The binder covers one face of an N-acetyltransferase domain-containing protein from Acidobacteriota. A helix runs through the middle of this surface, mixing nonpolar and charged side chains, with the target's N-terminal strand on one side and its C-terminal tail on the other.

Target sequence: MNIRTDLRPEDRTLLEGLLRATGFFNPRELRVALEVIDESLARGKKSEYRFLILEDEGKLIGYACWGPITVTLTSADLYWMAVHPASQGKGLGRTLLETAEMWMAREGHTRVYLETSTRQQYASTRTFYLRCGYEIVAELPDFYEPGDGKAVFVKMLPRIH

Starting minibinder, 87 residues: GKKRVPAIVYFEDKDGNLFEMVAIFTEDGVEFLSEPEPVPEEQAEEVKKLAKKLPKKDKEYLKKVAEKMKEDEDSDYTPIALYLYNQ

Modelled complex:
Amino acid sequence: MNIRTDLRPEDRTLLEGLLRATGFFNPRELRVALEVIDESLARGKKSEYRFLILEDEGKLIGYACWGPITVTLTSADLYWMAVHPASQGKGLGRTLLETAEMWMAREGHTRVYLETSTRQQYASTRTFYLRCGYEIVAELPDFYEPGDGKAVFVKMLPRIH
Amino acid sequence: GKKRVPAIVYFEDKDGNLFEMVAIFTEDGVEFLSEPEPVPEEQAEEVKKLAKKLPKKDKEYLKKVAEKMKEDEDSDYTPIALYLYNQ
Repeated sequence: MNIRTDLRPEDRTLLEGLLRATGFFNPRELRVALEVIDESLARGKKSEYRFLILEDEGKLIGYACWGPITVTLTSADLYWMAVHPASQGKGLGRTLLETAEMWMAREGHTRVYLETSTRQQYASTRTFYLRCGYEIVAELPDFYEPGDGKAVFVKMLPRIH
Repeated sequence: GKKRVPAIVYFEDKDGNLFEMVAIFTEDGVEFLSEPEPVPEEQAEEVKKLAKKLPKKDKEYLKKVAEKMKEDEDSDYTPIALYLYNQ
């Protein structure tokens, strides 16, 4: 198993396949995720998006993407995190998340925010973040559409010396 | 569940170049989760400062890293510092 921080041109197609395989992303969400990946590949070190790529025996099986929240001193957003369905249930999601949090803290971030849908189909995702030490700090009913709100999570990050 | 401690481990090669790896510490030892990657130049001084003032706890973990590298017969890198997450 290997975790790398560099995003490579060949990752583009593999990340699209990963995101589709999860079944959690509608076409609009998928388009935005891929636009972020494409921008990051084009801009290289100038991109504000940070990545972790999770590999098993050379195969891409997961990723995380985060970046600084504009107009904040030290807050970061976790924009995307995914583990291939065939690789789920092995604690890899927690490992990937904690590694991303470690990198965020090293980059000087003191808080990480993330958002999820309030629909029943995302209950396990919300439970996962709660178990990883996140707290719900806001709920916006009907944010996406009637019956589909937004839950906002936060976790305080430890200082790195 | 067993306690797992994620970390960044810092290494120096024979020419003095700095590298980093992601690792996980468990009751059974240490597992490396990444390849060695060059430490970004803007971070090199911070890593060197950390290596000079290692907390006692970090020295104990570095011994585990050194033992793992000896078992793997890896003589290209010397572990010099680490950062433990979730302590």

All structures and binding outcomes here come from computation, and none from experiment. Each trial makes substitutions in the reference, meaning the best binder so far, which at first is the starting design.

The first trial is p.Glu20Trp. On the binder's second strand, Glu20 rests against target Trp103 and forms a salt bridge with Arg106. Judged against the reference, the substitution is predicted to diminish binding. The variant has no reliable placement on the target. Tryptophan cannot pair with arginine's charge as a carboxylate does, which probably explains the loss.

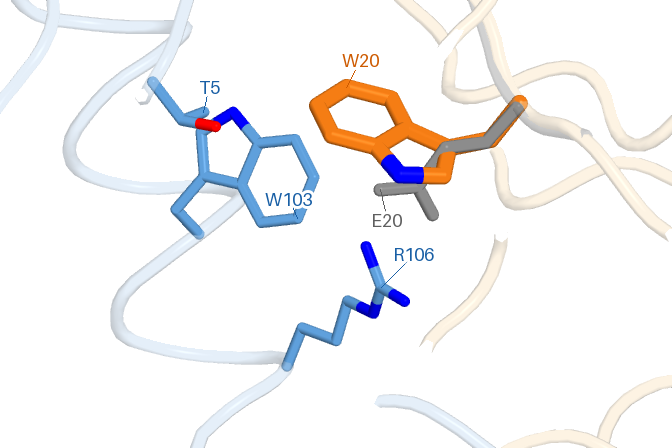
Close-up of p.Glu20Trp, laid onto the reference's pose, with the old side chain gray, the new one orange and target Thr5, Trp103 and Arg106 blue. The close-ups each come from a single predicted structure, whose polar contacts are dashed; the discussion ignores those that don't recur across predictions.

Next come two loop substitutions, p.Leu33Tyr and p.Pro40Gly. Binder Leu33 leans on target Met1 and makes a backbone hydrogen bond with Ile3, while Pro40 grazes Arg106. The pair is predicted to be about equivalent to the reference, which stays. Tyr33 keeps both contacts and adds packing on Ile3, but Gly40 has no lasting contact and binder Val22 leaves target Thr99. Small gains and losses may cancel.

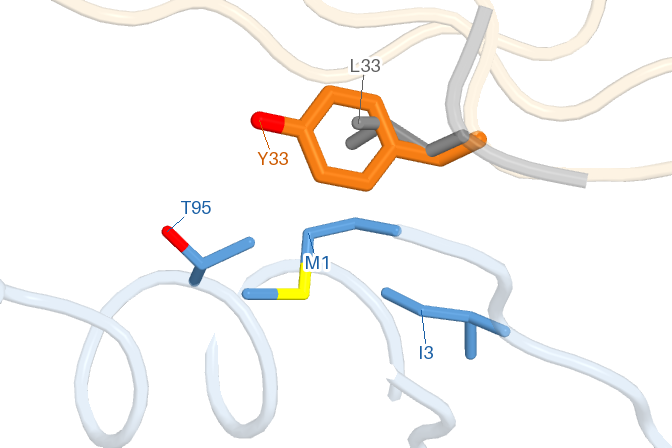
The p.Leu33Tyr site with target Met1, Ile3 and Thr95.

With p.Phe32Glu, a charge enters the binder's third strand, where phenylalanine only brushes target Met1. Predicted affinity is essentially unchanged, and the substitution is not kept. Glu32 packs on Met1 and Asn2 and hydrogen-bonds to their backbone, and binder Arg4, Pro6 and Pro40 gain contacts. However, Leu33 loses its backbone bond to target Ile3 and Val22 loses Thr99, so the interface seems to trade one grip for another.

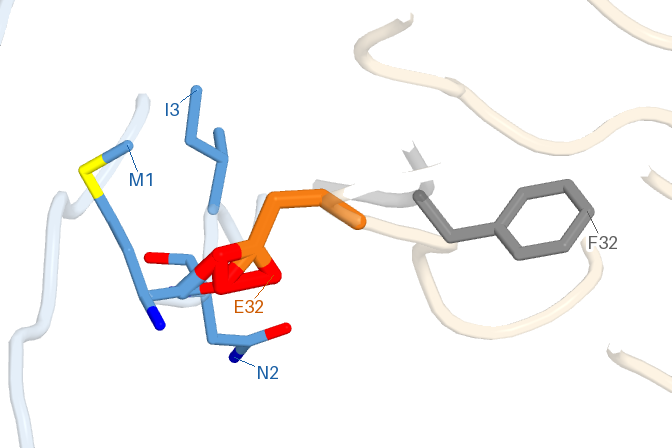
The p.Phe32Glu site with target Met1, Asn2 and Ile3.

The substitution p.Glu20Ala trims the side chain that meets target Trp103 and Arg106 to a methyl group. Compared with the reference, it confers weaker predicted binding. No dependable pose emerges. Since both a large and a small neutral residue fare worse, the missing salt bridge is a likelier cause than size.

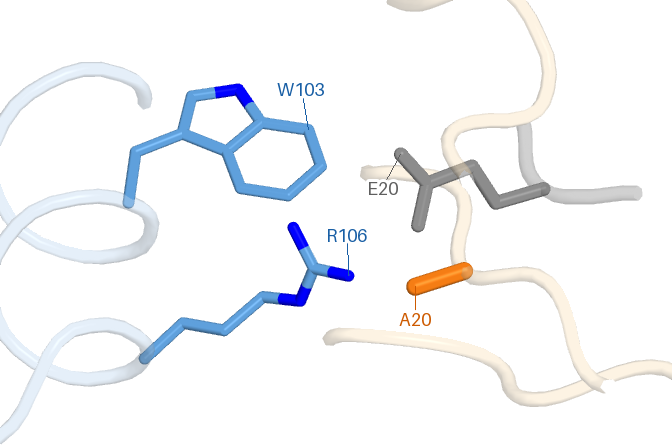
The p.Glu20Ala site with target Trp103 and Arg106.

On the binder's first strand, p.Pro6Leu replaces a proline that sits against target Glu98 and Met102. The variant is predicted to be far better and becomes the reference. Leu6 keeps both contacts and reaches Thr99, while binder Val22 now packs on Met102. A longer, flexible hydrocarbon probably fits the helix surface more closely, and removing proline may also suit the strand.

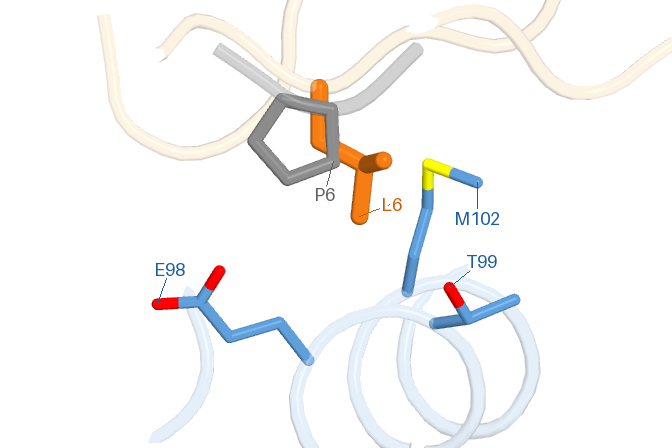
The p.Pro6Leu site with target Glu98, Thr99 and Met102.

The following trial combines p.Ser34Gly and p.Glu37Pro in one binder loop. Ser34 lightly touches target Asn2 and Ile3, and Glu37 has no steady partner in this reference. Predicted affinity falls sharply. The variant cannot be placed with confidence, and such faint original contacts do not explain why. Glycine loosens a backbone and proline constrains it, so either might reshape the loop.

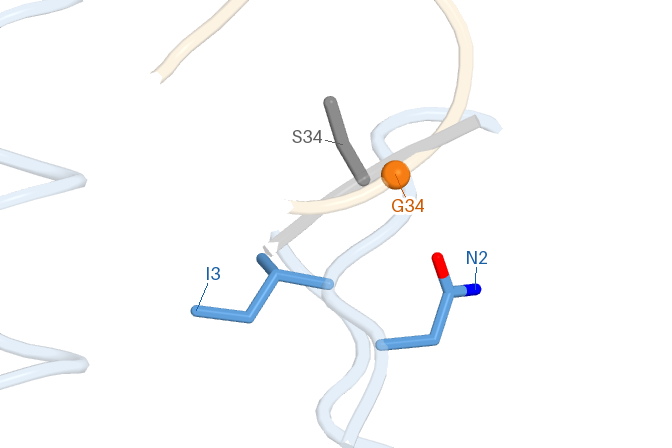
The p.Ser34Gly site with target Asn2 and Ile3.

Now p.Tyr10Phe accompanies p.Ser34His. Tyr10, on the binder's first strand, just reaches target Arg106, while Ser34 skims Asn2 and Ile3. Judged against the reference, the pair greatly diminishes predicted binding. Phe10 still grazes Arg106, His34 adds a faint touch on Trp103, and binder Leu33 loses target Met1. These small shifts hardly account for the drop, and neither substitution can be singled out.

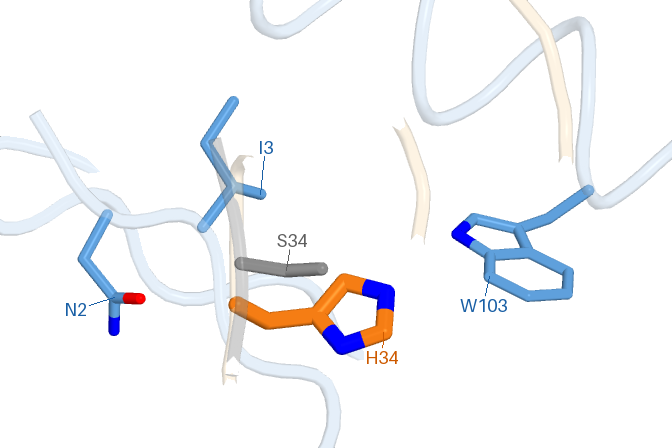
The p.Ser34His site with target Asn2, Ile3 and Trp103.

In p.Ala7His, the residue replaced is a first-strand alanine in marginal contact with target Met102. The variant is predicted to be far worse than the reference. It finds no convincing pose. Side chains alternate sides along a strand, so with positions 6 and 8 facing the target, histidine at 7 may be crowding the binder's own interior.

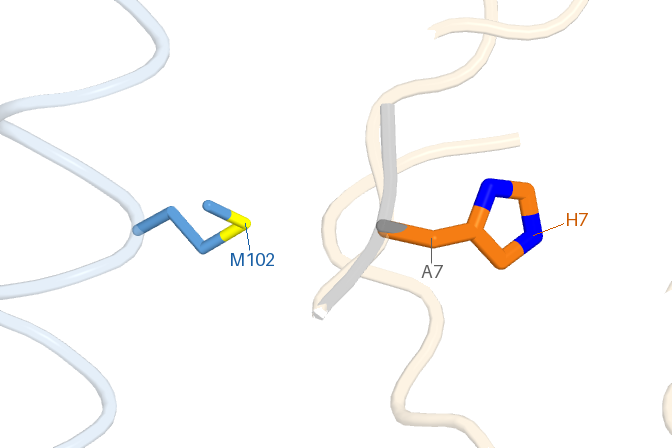
The p.Ala7His site with target Met102.

The next pair is p.Leu6His and p.Ser34Arg. Binder Leu6 lies across target Glu98, Thr99 and Met102, and Ser34 remains at the fringe of Asn2 and Ile3. Affinity is predicted to be reduced. The binder adopts a different pose, where His6 packs on target Val32, Tyr79 and Trp80 and hydrogen-bonds to Tyr49, and Arg34 forms a salt bridge with target Glu35. Either substitution may have made the original site less attractive.

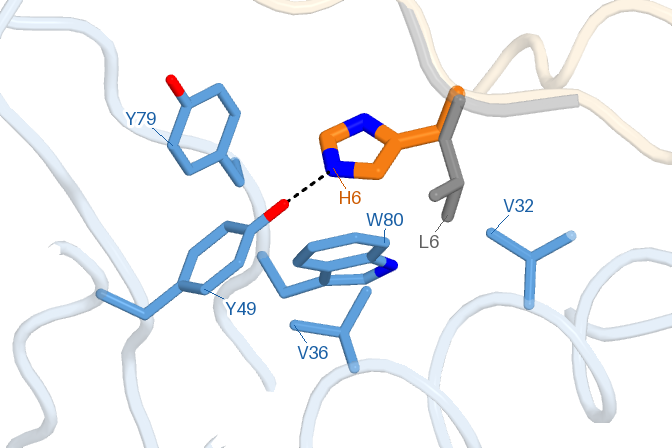
The p.Leu6His site, with the reference binder laid onto the variant's pose, among target Val32, Val36, Tyr49, Tyr79 and Trp80.

With p.Glu35Ala, the binder sheds a loop carboxylate that makes only glancing contact with target Asn2. Relative to the reference, this confers no appreciable change in predicted binding, and it is not carried forward. Ala35 touches Asn2 just as lightly, suggesting that the side chain contributes little.

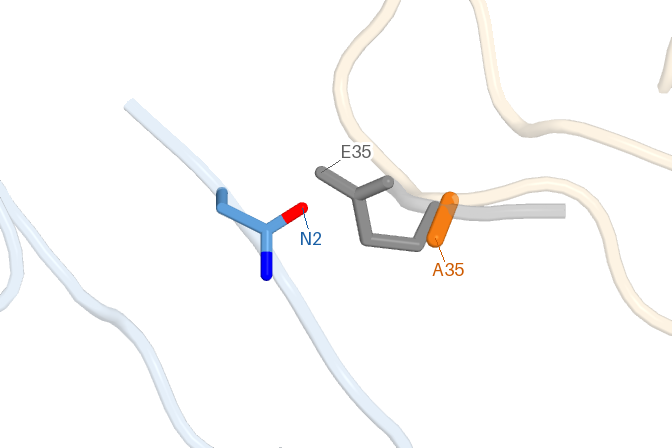
The p.Glu35Ala site with target Asn2.

The lone substitution p.Ser34Asp places a charge where binder serine brushes target Asn2 and Ile3. The prediction is worse than for the reference. Asp34 keeps those light contacts, and binder Leu33 gains packing on Ile3. Farther away, binder Arg4 leaves target Glu98 and Arg94, giving up a salt bridge and a repulsion, and hydrogen-bonds to the Lys90 backbone. The cause is unclear, but every variant lacking Ser34 has fared worse, so serine may help shape this loop.

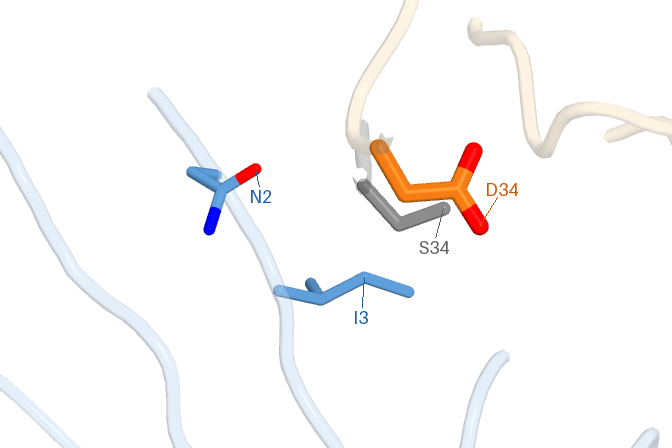
The p.Ser34Asp site with target Asn2 and Ile3.

On the binder's fourth strand, p.Tyr83Asn and p.Tyr85Glu are made together. Tyr83 rests on target Ile160, while Tyr85 packs against Glu98, Glu101, Met102 and Pro158 and hydrogen-bonds to Glu101. Predicted affinity drops steeply. No credible pose remains. Losing both rings probably removes much of the packing between the target's helix and tail, and Glu85 would face two like charges.

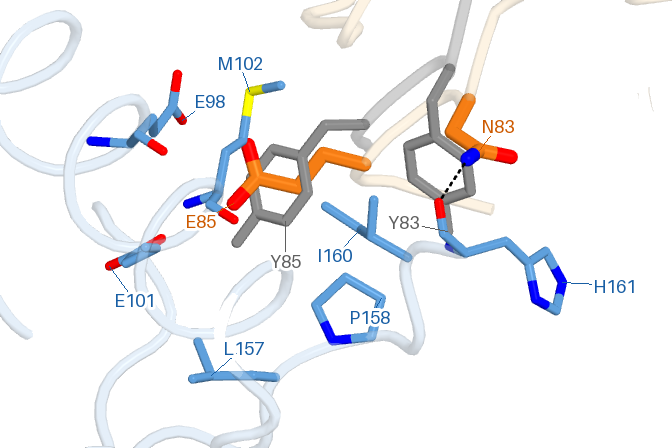
The p.Tyr83Asn and p.Tyr85Glu sites with target Glu98, Glu101, Met102, Leu157, Pro158, Ile160 and His161.

Another trial joins p.Glu20Phe with p.Tyr85Asn. Binder Glu20 meets target Trp103 and Arg106, and Tyr85 spans Glu98, Glu101, Met102 and Pro158. Judged against the reference, the two are predicted to confer greatly diminished binding. The pose is again unresolved. Removing the charge at 20 has already proved unfavorable alone, and losing the ring at 85 plausibly adds to the cost.

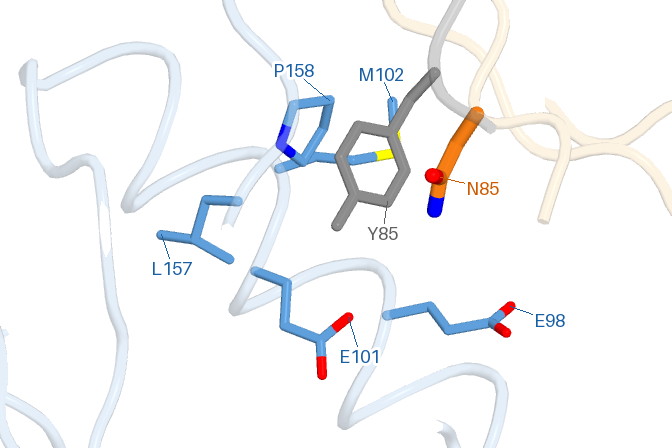
The p.Tyr85Asn site with target Glu98, Glu101, Met102, Leu157 and Pro158.

Next, p.Val22Ile is paired with p.Leu84Ile. Val22, on the binder's second strand, packs against target Thr99, Met102 and Trp103, whereas Leu84 on the fourth has no regular target contact. The variant is predicted to be better and takes over as the reference. Ile22 contacts Met102, Trp103 and now Ile3 in place of Thr99, while Ile84 stays out of the interface. The extra carbon at 22 may fill this nonpolar patch, though Ile84 could help by stabilizing its strand.

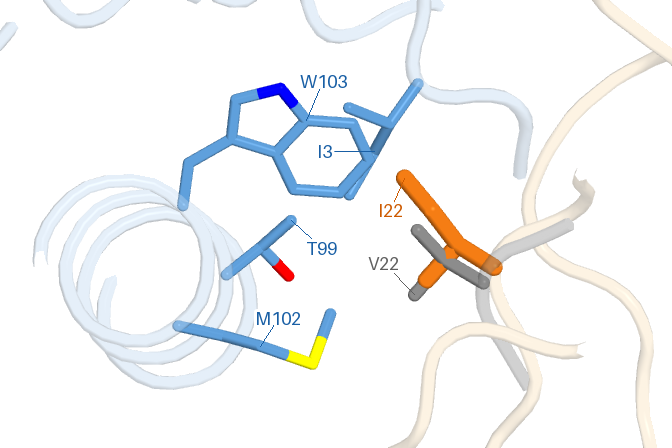
The p.Val22Ile site with target Ile3, Thr99, Met102 and Trp103.

Near the binder's C-terminus come p.Tyr83Phe and p.Asn86Asp. In this reference Tyr83 packs on target Met102, Arg106 and Ile160, and the loop residue Asn86 grazes Pro158. Predicted affinity is improved, and both substitutions enter the reference. Phe83 keeps those partners and adds Ala105, while Asp86 still only grazes Pro158. Binder Tyr85 gains target Leu157, and Leu6 loses Met102. A ring without a hydroxyl may settle better among these largely nonpolar neighbors, although the two substitutions are not tested apart.

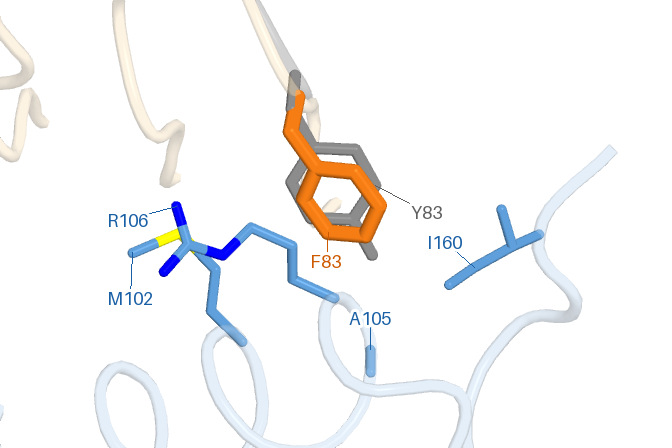
The p.Tyr83Phe site with target Met102, Ala105, Arg106 and Ile160.

Then p.Leu33Arg is combined with p.Gln43Ile. Binder Leu33 holds its backbone hydrogen bond to target Ile3, and Gln43, on the first helix, lightly touches Arg106. Against the reference, the pair confers much weaker predicted binding. The model yields no trustworthy pose. Arginine can make the same backbone bond, so the contacts leave this unexplained, and either substitution could be responsible.

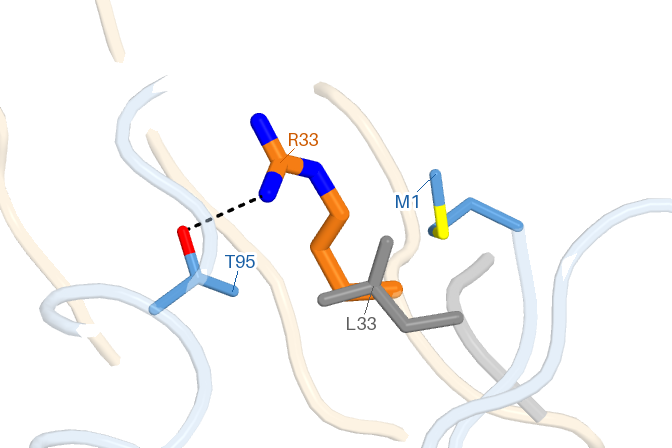
The p.Leu33Arg site with target Met1 and Thr95.

The best design overall carries p.Pro6Leu, p.Val22Ile, p.Tyr83Phe, p.Leu84Ile and p.Asn86Asp. It is predicted to bind far better than the starting design, with a confidently modelled interface.

Final sequence: GKKRVLAIVYFEDKDGNLFEMIAIFTEDGVEFLSEPEPVPEEQAEEVKKLAKKLPKKDKEYLKKVAEKMKEDEDSDYTPIALFIYDQ

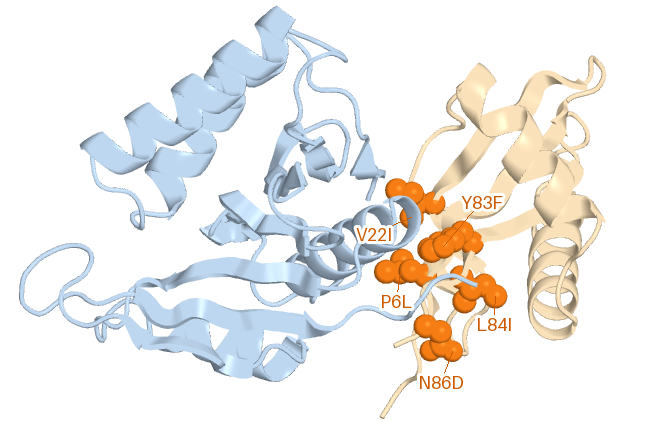
The final complex, with the target pale blue, the binder pale orange and side chains that differ from the start as orange spheres.

For this target, the predictions favor nonpolar cover over the helix around Met102 and Trp103, supplied by binder Ile8 and Ile22, with leucine rather than proline at 6 beside target Glu98. They favor aromatic rings between helix and tail: Phe83 against target Ala105 and Ile160, and Tyr85 against Leu157 and Pro158, with a hydrogen bond to Glu101.

Around that core, target Arg106 calls for an acidic partner at binder position 20 and also hydrogen-bonds to Tyr10 in the final model. Binder Arg4 pairs with target Glu98, and binder residues 33 and 35 make backbone hydrogen bonds to Ile3 and Asn2. Positions 32 and 35 each tolerate the substitution tried.

The predictions argue against neutralizing Glu20, putting a bulky residue such as histidine at 7, or replacing Ser34. They also disfavor small polar residues at 83 and 85, and Arg33 together with Ile43, though that evidence comes only from paired substitutions.